An antibody Fv against a bacterial helix-turn-helix domain

The surface we are looking at belongs to a bacterial helix-turn-helix domain protein. It takes in a loop near the start of the chain, short strands with their adjoining loops, and parts of the helices on either side.

Here is the target: MLETLLQQQTIKDFYEIEEFAALVGKAKFTVREWARLGRIQAQKRRSGRGAHAEWVISHAEYERFQREGLLPCPCASVKR

And here is the starting Fv: VH: QVQLQESGPGLVKPSETLSLTCTVSGSSLTNDSVHWVRQPPGKGLEGLGVIWDNGKAVYNSALMSRVTISKDNSKSQVSLKMSSLTAADTAVYYCARREFTDDRMVWGQGTTVTVSS VL: DIQMTQSPSSLSASLGDRVTISCSASQGINNHLNWYQQKPDGTVKLLIYYASNLDSGVPSRFSGSGSGTDYTLTISSLQPEDIATYYCQQLWIFPLTFGGGTKLEIK

A model of the two together, with the target as the first chain:
Amino acid sequence: MLETLLQQQTIKDFYEIEEFAALVGKAKFTVREWARLGRIQAQKRRSGRGAHAEWVISHAEYERFQREGLLPCPCASVKR
Amino acid sequence: QVQLQESGPGLVKPSETLSLTCTVSGSSLTNDSVHWVRQPPGKGLEGLGVIWDNGKAVYNSALMSRVTISKDNSKSQVSLKMSSLTAADTAVYYCARREFTDDRMVWGQGTTVTVSS
Amino acid sequence: DIQMTQSPSSLSASLGDRVTISCSASQGINNHLNWYQQKPDGTVKLLIYYASNLDSGVPSRFSGSGSGTDYTLTISSLQPEDIATYYCQQLWIFPLTFGGGTKLEIK
């Protein structure tokens, strides 16, 4: 229901952490950690002169996540 | 250096279906979105719809009953189909690619479509 | 939908003039605004992305500024090759929408 309401109100080419977190019902820090660990496909975006890097997640990845959930951690060494 | 090239018929008849192809070179379609935009003579730019790397498309609500956008990643092509053409659909049609990680848009050269008997 | 109001709709200026074009959004778009140049042959080129970033190969006489709902394209010293129609576009939420355009001519 929340996802349906959000889809009816806005669809974006990509989402910032705060927006993605709201769409999937998680805390911002959780989604930021998912991005950092590669559990969702995300990239840092640099816009403007501030060299400010923010995680962004494509609409395509949002839909993949809704179907398939988190990706496996790409760092096997993290488990060791 | 991404390049886009639209192709299709220059002249089509009313009530028929328009079929355009956008060929994207110099990049993968996997993570980018591709947009279709048109410009009727003497008028401004109008977005028709977008397709993402997973094949999902979203359309301009005024046109969604008539427009289908699809992609073929093996050919690096995005297609636009528009049914039930009228003279009001006469326009230059552009495809444009948006970079996943920023707001940059790269445009094709455009292709002119005339809908006339 | 986000309405983009662009002004003026046409503009006549002399070579060397400073030219300013305005774009106003019906709601905040968080700097997700592009400026395009459309030449008379129909070719569309990106000038400015994310409100103020100059695209590669665009002359430094072009600049963008603004925030929230109000944005500006500036040409610091008009050149003959700048004869074109200029469009703003918001890239914040779908449908992505354009301003009505500003046709720039030389006096």

HC and LC mark the antibody's heavy and light chains, each numbered sequentially rather than by an antibody scheme; residues with neither label are the target's. All structures and outcomes are computational, judged from a predicted interface and never from an assay. We compare each mutant with the parent, the best design up to that point.

We begin with HC D102F in CDR-H3. The starting design has no reliably modelled position on the target, so HC Asp102 has no known partner. The calculation disfavors the mutant. Its placement is also uncertain, leaving no contacts to explain why.

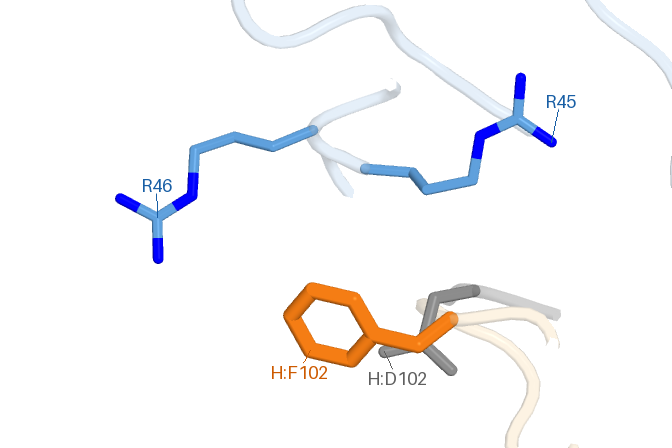
HC D102F near target Arg45 and Arg46, with the old side chain gray, the new one orange and target residues blue. Each close-up shows one of several predicted models, with close polar atoms joined by dashes; only those that persist from model to model count as bonds in the text.

Next come LC H32N in CDR-L1 and LC W92L and I93P in CDR-L3, again with no dependable contacts for the old residues. The combination is disfavored. The complex remains unsettled, and we cannot blame any one mutation.

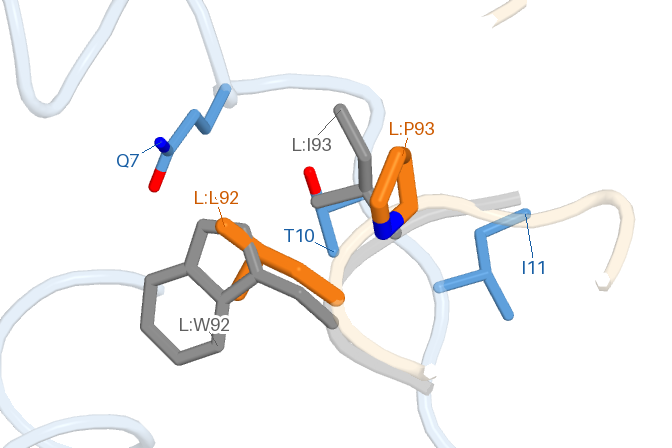
LC I93P and W92L near target Gln7, Thr10 and Ile11, with the old binder laid onto the new pose.

HC E99G removes an acidic side chain from CDR-H3, in that same poorly placed parent. This mutant is favored and becomes the parent. A credible complex now appears, with HC Gly99 just grazing Arg45. So light a contact explains little; perhaps glycine relieves crowding or lets the loop bend so that its neighbors can engage.

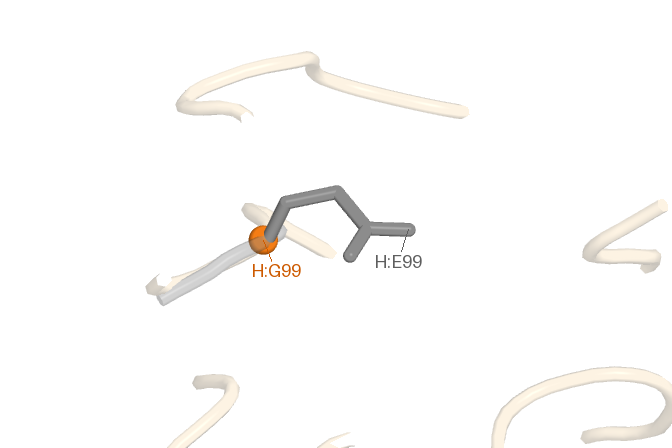
HC E99G, with no target residue close enough to be drawn.

LC I93M changes a CDR-L3 isoleucine that rests against Thr10. The calculation strongly disfavors it. The Fv no longer docks convincingly, possibly because the long, flexible methionine fits this spot poorly.

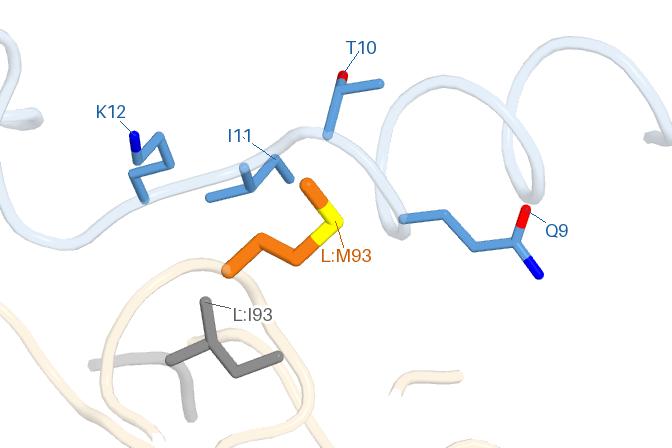
LC I93M beside target Gln9, Thr10, Ile11 and Lys12.

Now take HC R98E in CDR-H3. HC Arg98 lies against Asp13 and Phe14 and forms a salt bridge to Asp13, though it is also near the positive Arg45. The mutant is heavily disfavored. No trustworthy complex survives, plausibly because an attraction to Asp13 has become a repulsion.

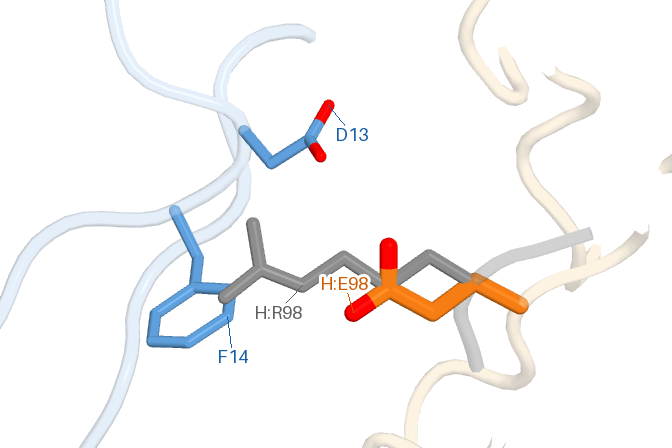
HC R98E near target Asp13 and Phe14, with the mutant laid onto the parent's pose.

With LC L96N, we alter a CDR-L3 leucine that only brushes Asp13. The calculation comes down firmly against it. The placement becomes uncertain, which the loss of that faint contact hardly explains. This position commonly sits between the antibody chains, so a hydrophobic side chain may support the binding site from beneath.

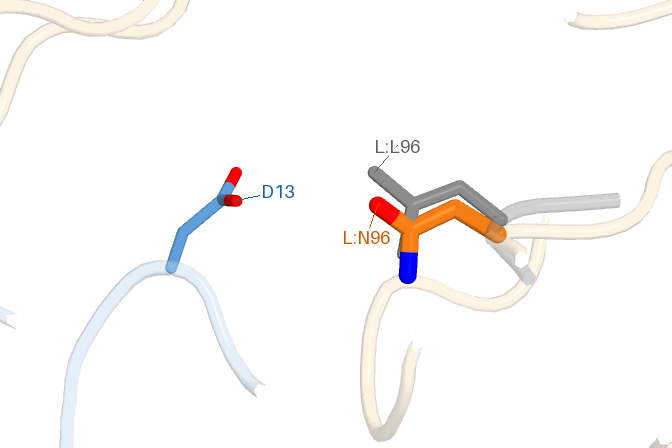
LC L96N beside target Asp13.

LC H32E puts an acid in CDR-L1, where histidine leans on Phe14. The calculation favors it, and we carry it forward. LC Glu32 makes a salt bridge with Arg49, while LC Tyr50 moves from Ser47 to Arg49. The new charge pair probably outweighs the cost of approaching the negative Glu16.

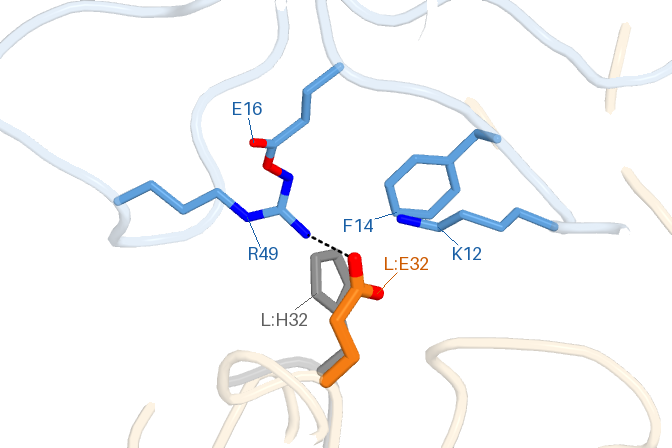
LC H32E among target Lys12, Phe14, Glu16 and Arg49.

LC I93V shortens the isoleucine, which in this parent touches Thr10 and Lys12. The calculation is indifferent, and the parent stays. Valine keeps both contacts, suggesting that the extra carbon contributes little.

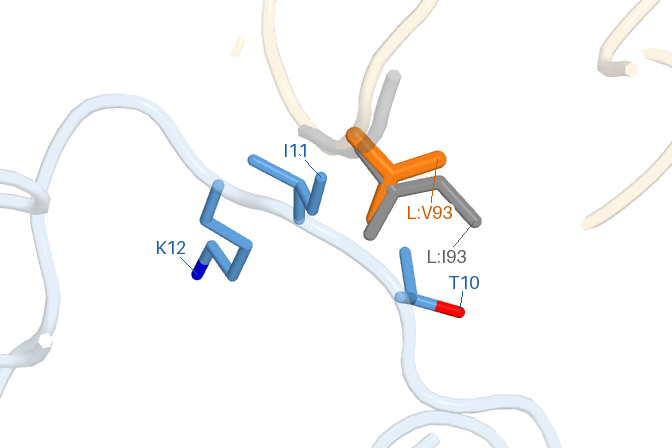
LC I93V beside target Thr10, Ile11 and Lys12.

In CDR-H2, HC V58A trims a valine that sits against Ile11. This one is favored, giving us a new parent. The alanine has no consistent contact, but HC Asp53 now hydrogen-bonds to Ser58 and to the backbone of Ala60, against which it also rests. HC Asn31 lets go of Ser58, and HC Arg98 is no longer close to Arg45. The smaller side chain may allow the heavy chain to settle more comfortably.

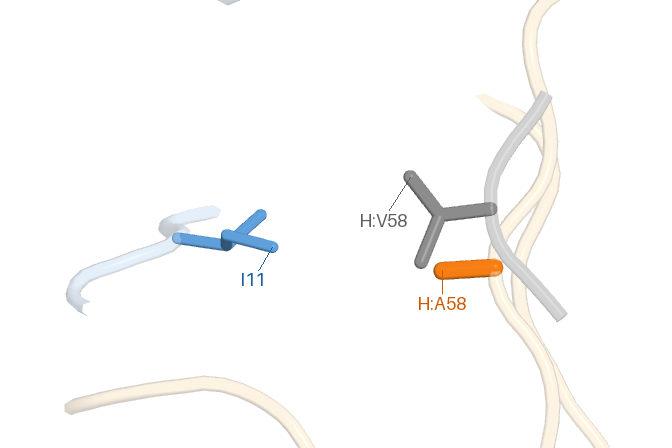
HC V58A beside target Ile11.

The next mutant combines HC T101I with LC I93S and L96F. HC Thr101 touches Gln43 and makes a backbone hydrogen bond with Arg46, LC Ile93 meets Thr10, and LC Leu96 skims Asp13. The result is a draw, so we keep the parent.

HC Ile101 retains Gln43 without the backbone bond, LC Ser93 only grazes Thr10 and Ile11, and LC Phe96 presses against Lys12 and Asp13. Elsewhere, HC Phe100 gains a backbone hydrogen bond to Arg45 and LC Glu32 pairs with Lys12, while HC Asp53 loses Ala60 and LC Trp92 loses its backbone bond to Lys12. Gains and losses may cancel, but we cannot separate the mutations' effects.

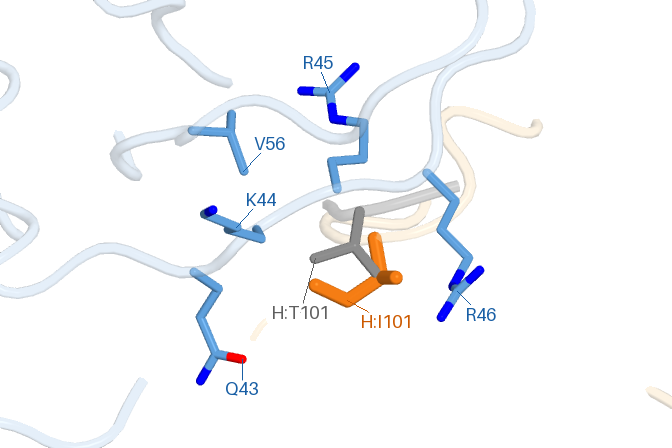
HC T101I near target Gln43, Lys44, Arg45, Arg46 and Val56.

HC D103G removes a CDR-H3 aspartate that contacts Phe14 and forms a salt bridge with Arg49. The mutant is disfavored. Glycine makes only a glancing contact with Arg45, and HC Thr101 loses its bond to Arg46. New backbone bonds from HC Gly99 and Phe100 to Arg45, and a salt bridge from LC Glu32 to Lys12, apparently cannot make up for the missing acid.

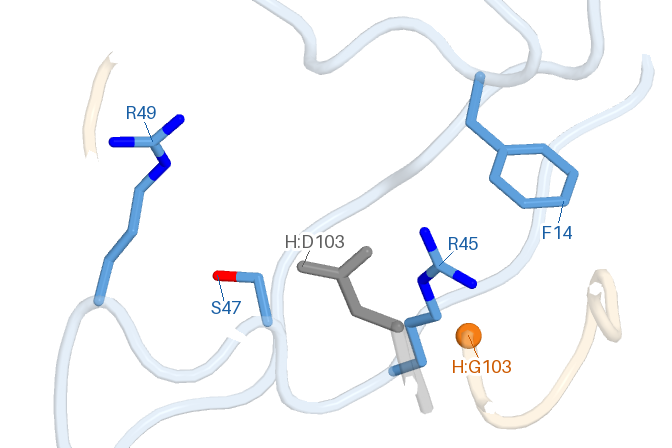
HC D103G among target Phe14, Arg45, Ser47 and Arg49.

HC D103L tries leucine in place of the same aspartate, the partner of Phe14 and Arg49. It is disfavored by a wide margin. Leucine lies against Phe14 and Arg45, but the salt bridge is gone, as are the bonds from HC Asp53 to Ala60 and from LC Trp92 to Lys12. Both substitutions suggest that this arginine-rich patch wants a negative charge, and hydrophobic bulk may add a disturbance of its own.

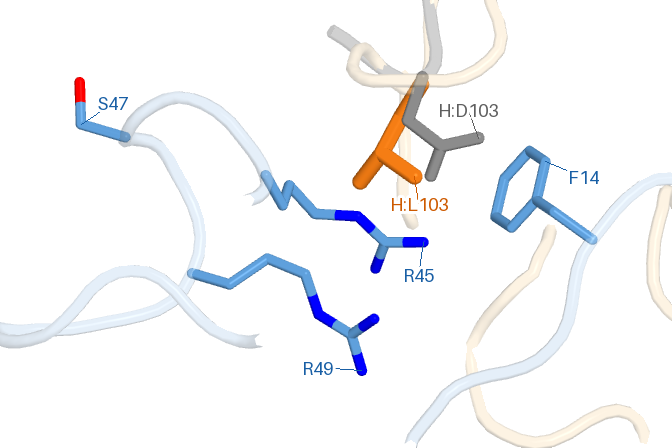
HC D103L among target Phe14, Arg45, Ser47 and Arg49.

We turn to HC R98I and D102E, together with LC Y50N in CDR-L2. HC Arg98 holds Asp13 and Phe14, with the positive Arg49 nearby; HC Asp102 brushes Ser47; and LC Tyr50 lies along Arg49. The calculation strongly disfavors the set. The complex loses any dependable arrangement. Removing the salt bridge to Asp13 is a reasonable suspect, although the other mutations may contribute.

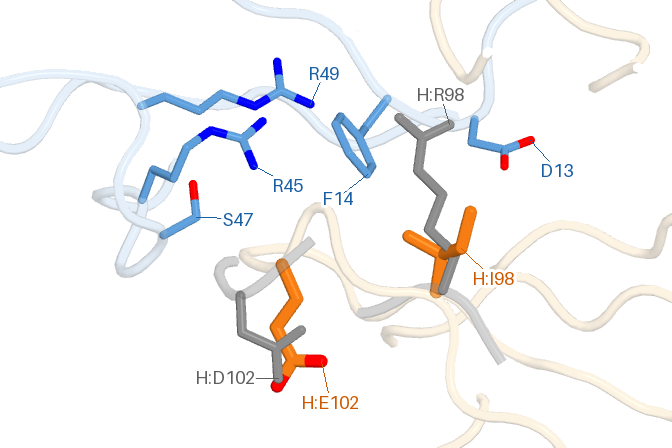
HC R98I and D102E near target Asp13, Phe14, Arg45, Ser47 and Arg49, with the mutant laid onto the parent's pose.

LC Y49N changes a framework tyrosine in light contact with Ser47 and Gly48. It is neither favored nor disfavored, and we leave it behind. Asparagine makes no lasting contact, so the ring seems dispensable at this edge of the interface.

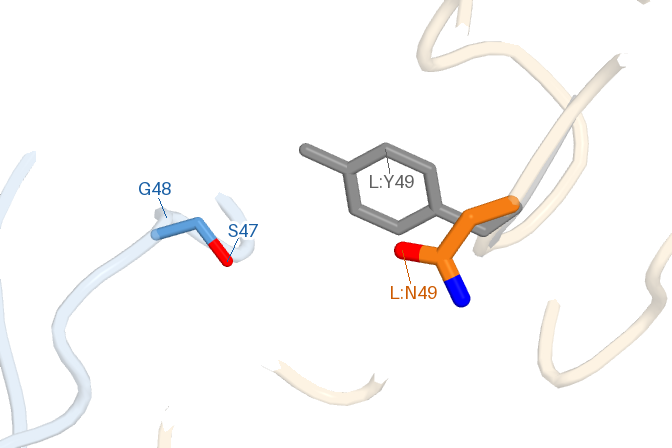
LC Y49N near target Ser47 and Gly48.

HC K56D reverses a charge in CDR-H2, where the lysine pairs with Glu63 but also lies near Arg67. The mutant is sharply disfavored. Aspartate scarcely reaches Glu63, HC Trp52 comes away from Asp13, and HC Asp53 loses its hydrogen bonds to Ser58 and Ala60. HC Phe100 and LC Asn53 do gain bonds, to Arg45 and Ser47 respectively. The likely trouble is that an acid facing Glu63 unsettles CDR-H2 more widely.

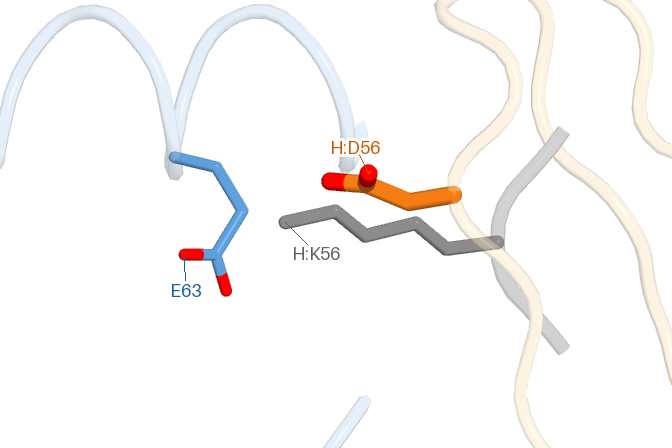
HC K56D beside target Glu63.

Now consider HC N31G in CDR-H1, HC V50N in CDR-H2 and LC W92Y. HC Asn31 grazes Gln43, HC Val50 grazes Asp13, and LC Trp92 lies against Lys12 and Glu19, with a backbone hydrogen bond to Lys12. The calculation favors the combination, which becomes the parent.

The Fv shifts on the target. HC Gly31 lightly touches Phe14 and Ser58, HC Asn50 still skims Asp13, and LC Tyr92 keeps the backbone bond while giving up the packing. HC Phe100 gains Ala42 and a backbone bond to Arg45, and LC Glu32 forms a salt bridge with Lys12. Meanwhile, HC Trp52 packs less against Asp13 and HC Asp53 loses its hydrogen bonds. The benefit may lie in the overall reseating, and no single mutation can claim it.

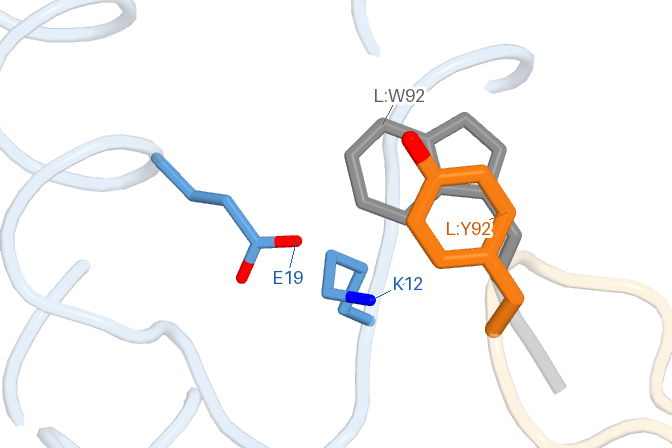
LC W92Y beside target Lys12 and Glu19.

HC R98K keeps the positive charge of the arginine that lies against Asp13 and Phe14 and pairs with Asp13. It is strongly disfavored. Lysine retains the salt bridge but not the packing, and the Fv moves. HC Ser33 and His35 lose their hydrogen bonds to Asp13, and HC Trp52 leaves His59, although LC Glu32 picks up Phe14 and Arg45 and LC Tyr92 settles against Lys12. Charge alone seems insufficient: arginine's broad, flat guanidinium group probably helps hold Asp13 where the other residues can reach it.

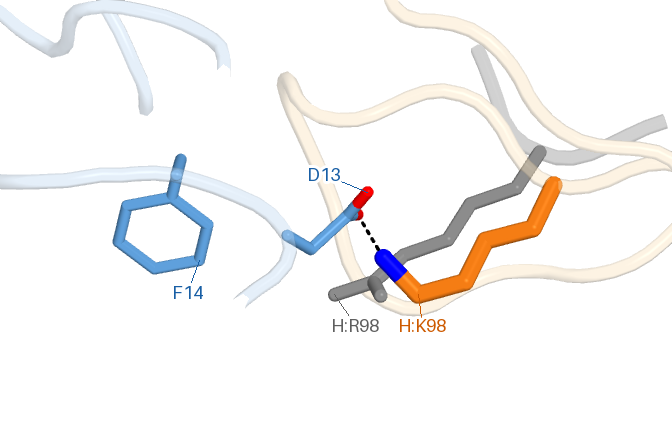
HC R98K beside target Asp13 and Phe14.

The best design overall carries HC N31G, V50N, V58A and E99G, with LC H32E and W92Y. The calculation favors it greatly over the start and models its interface with confidence.

Its sequence is: VH: QVQLQESGPGLVKPSETLSLTCTVSGSSLTGDSVHWVRQPPGKGLEGLGNIWDNGKAAYNSALMSRVTISKDNSKSQVSLKMSSLTAADTAVYYCARRGFTDDRMVWGQGTTVTVSS VL: DIQMTQSPSSLSASLGDRVTISCSASQGINNELNWYQQKPDGTVKLLIYYASNLDSGVPSRFSGSGSGTDYTLTISSLQPEDIATYYCQQLYIFPLTFGGGTKLEIK

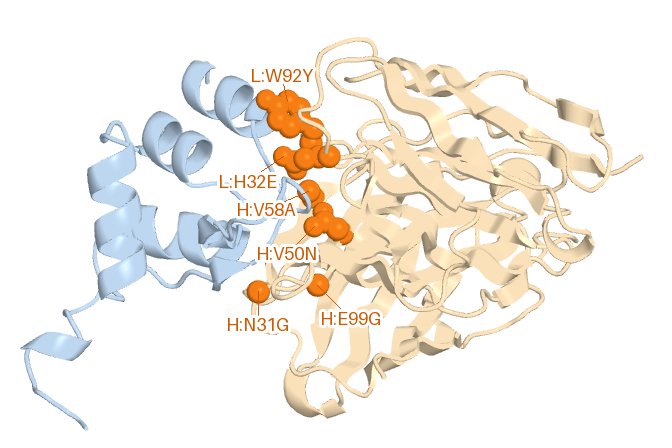
The whole final complex, with the target pale blue, the binder pale orange and side chains that differ from the start as orange spheres.

So what does this target want? Above all, the predictions favor a cradle for Asp13: arginine at HC 98, which also lies against Phe14, with hydrogen bonds from HC Ser33, His35 and Trp52. Aromatic side chains surround it. HC Phe100 covers Phe14, Ala42, Gln43 and the strand from Val56 to Ser58; HC Trp52 meets Ile11 and His59; and LC Phe94 lies along Ile11 to Asp13, bonding backbone to backbone with Ile11. These aromatics were never mutated, so their importance is inferred from the model alone.

Farther out, the predictions favor acids facing the target's basic residues, with HC Asp103 finally pairing with Arg45 and LC Glu32 with Lys12. They prefer lysine to aspartate at HC 56, though in the final model it is HC Asn54 that bonds to Glu63. They also favor small residues at HC 58 and 99, a hydrophobic one at LC 96, and a compact one such as isoleucine or valine at LC 93. They argue against an acid facing Asp13 or Glu63, removing the charge at HC 103, methionine at LC 93, and replacing HC Arg98, even with lysine.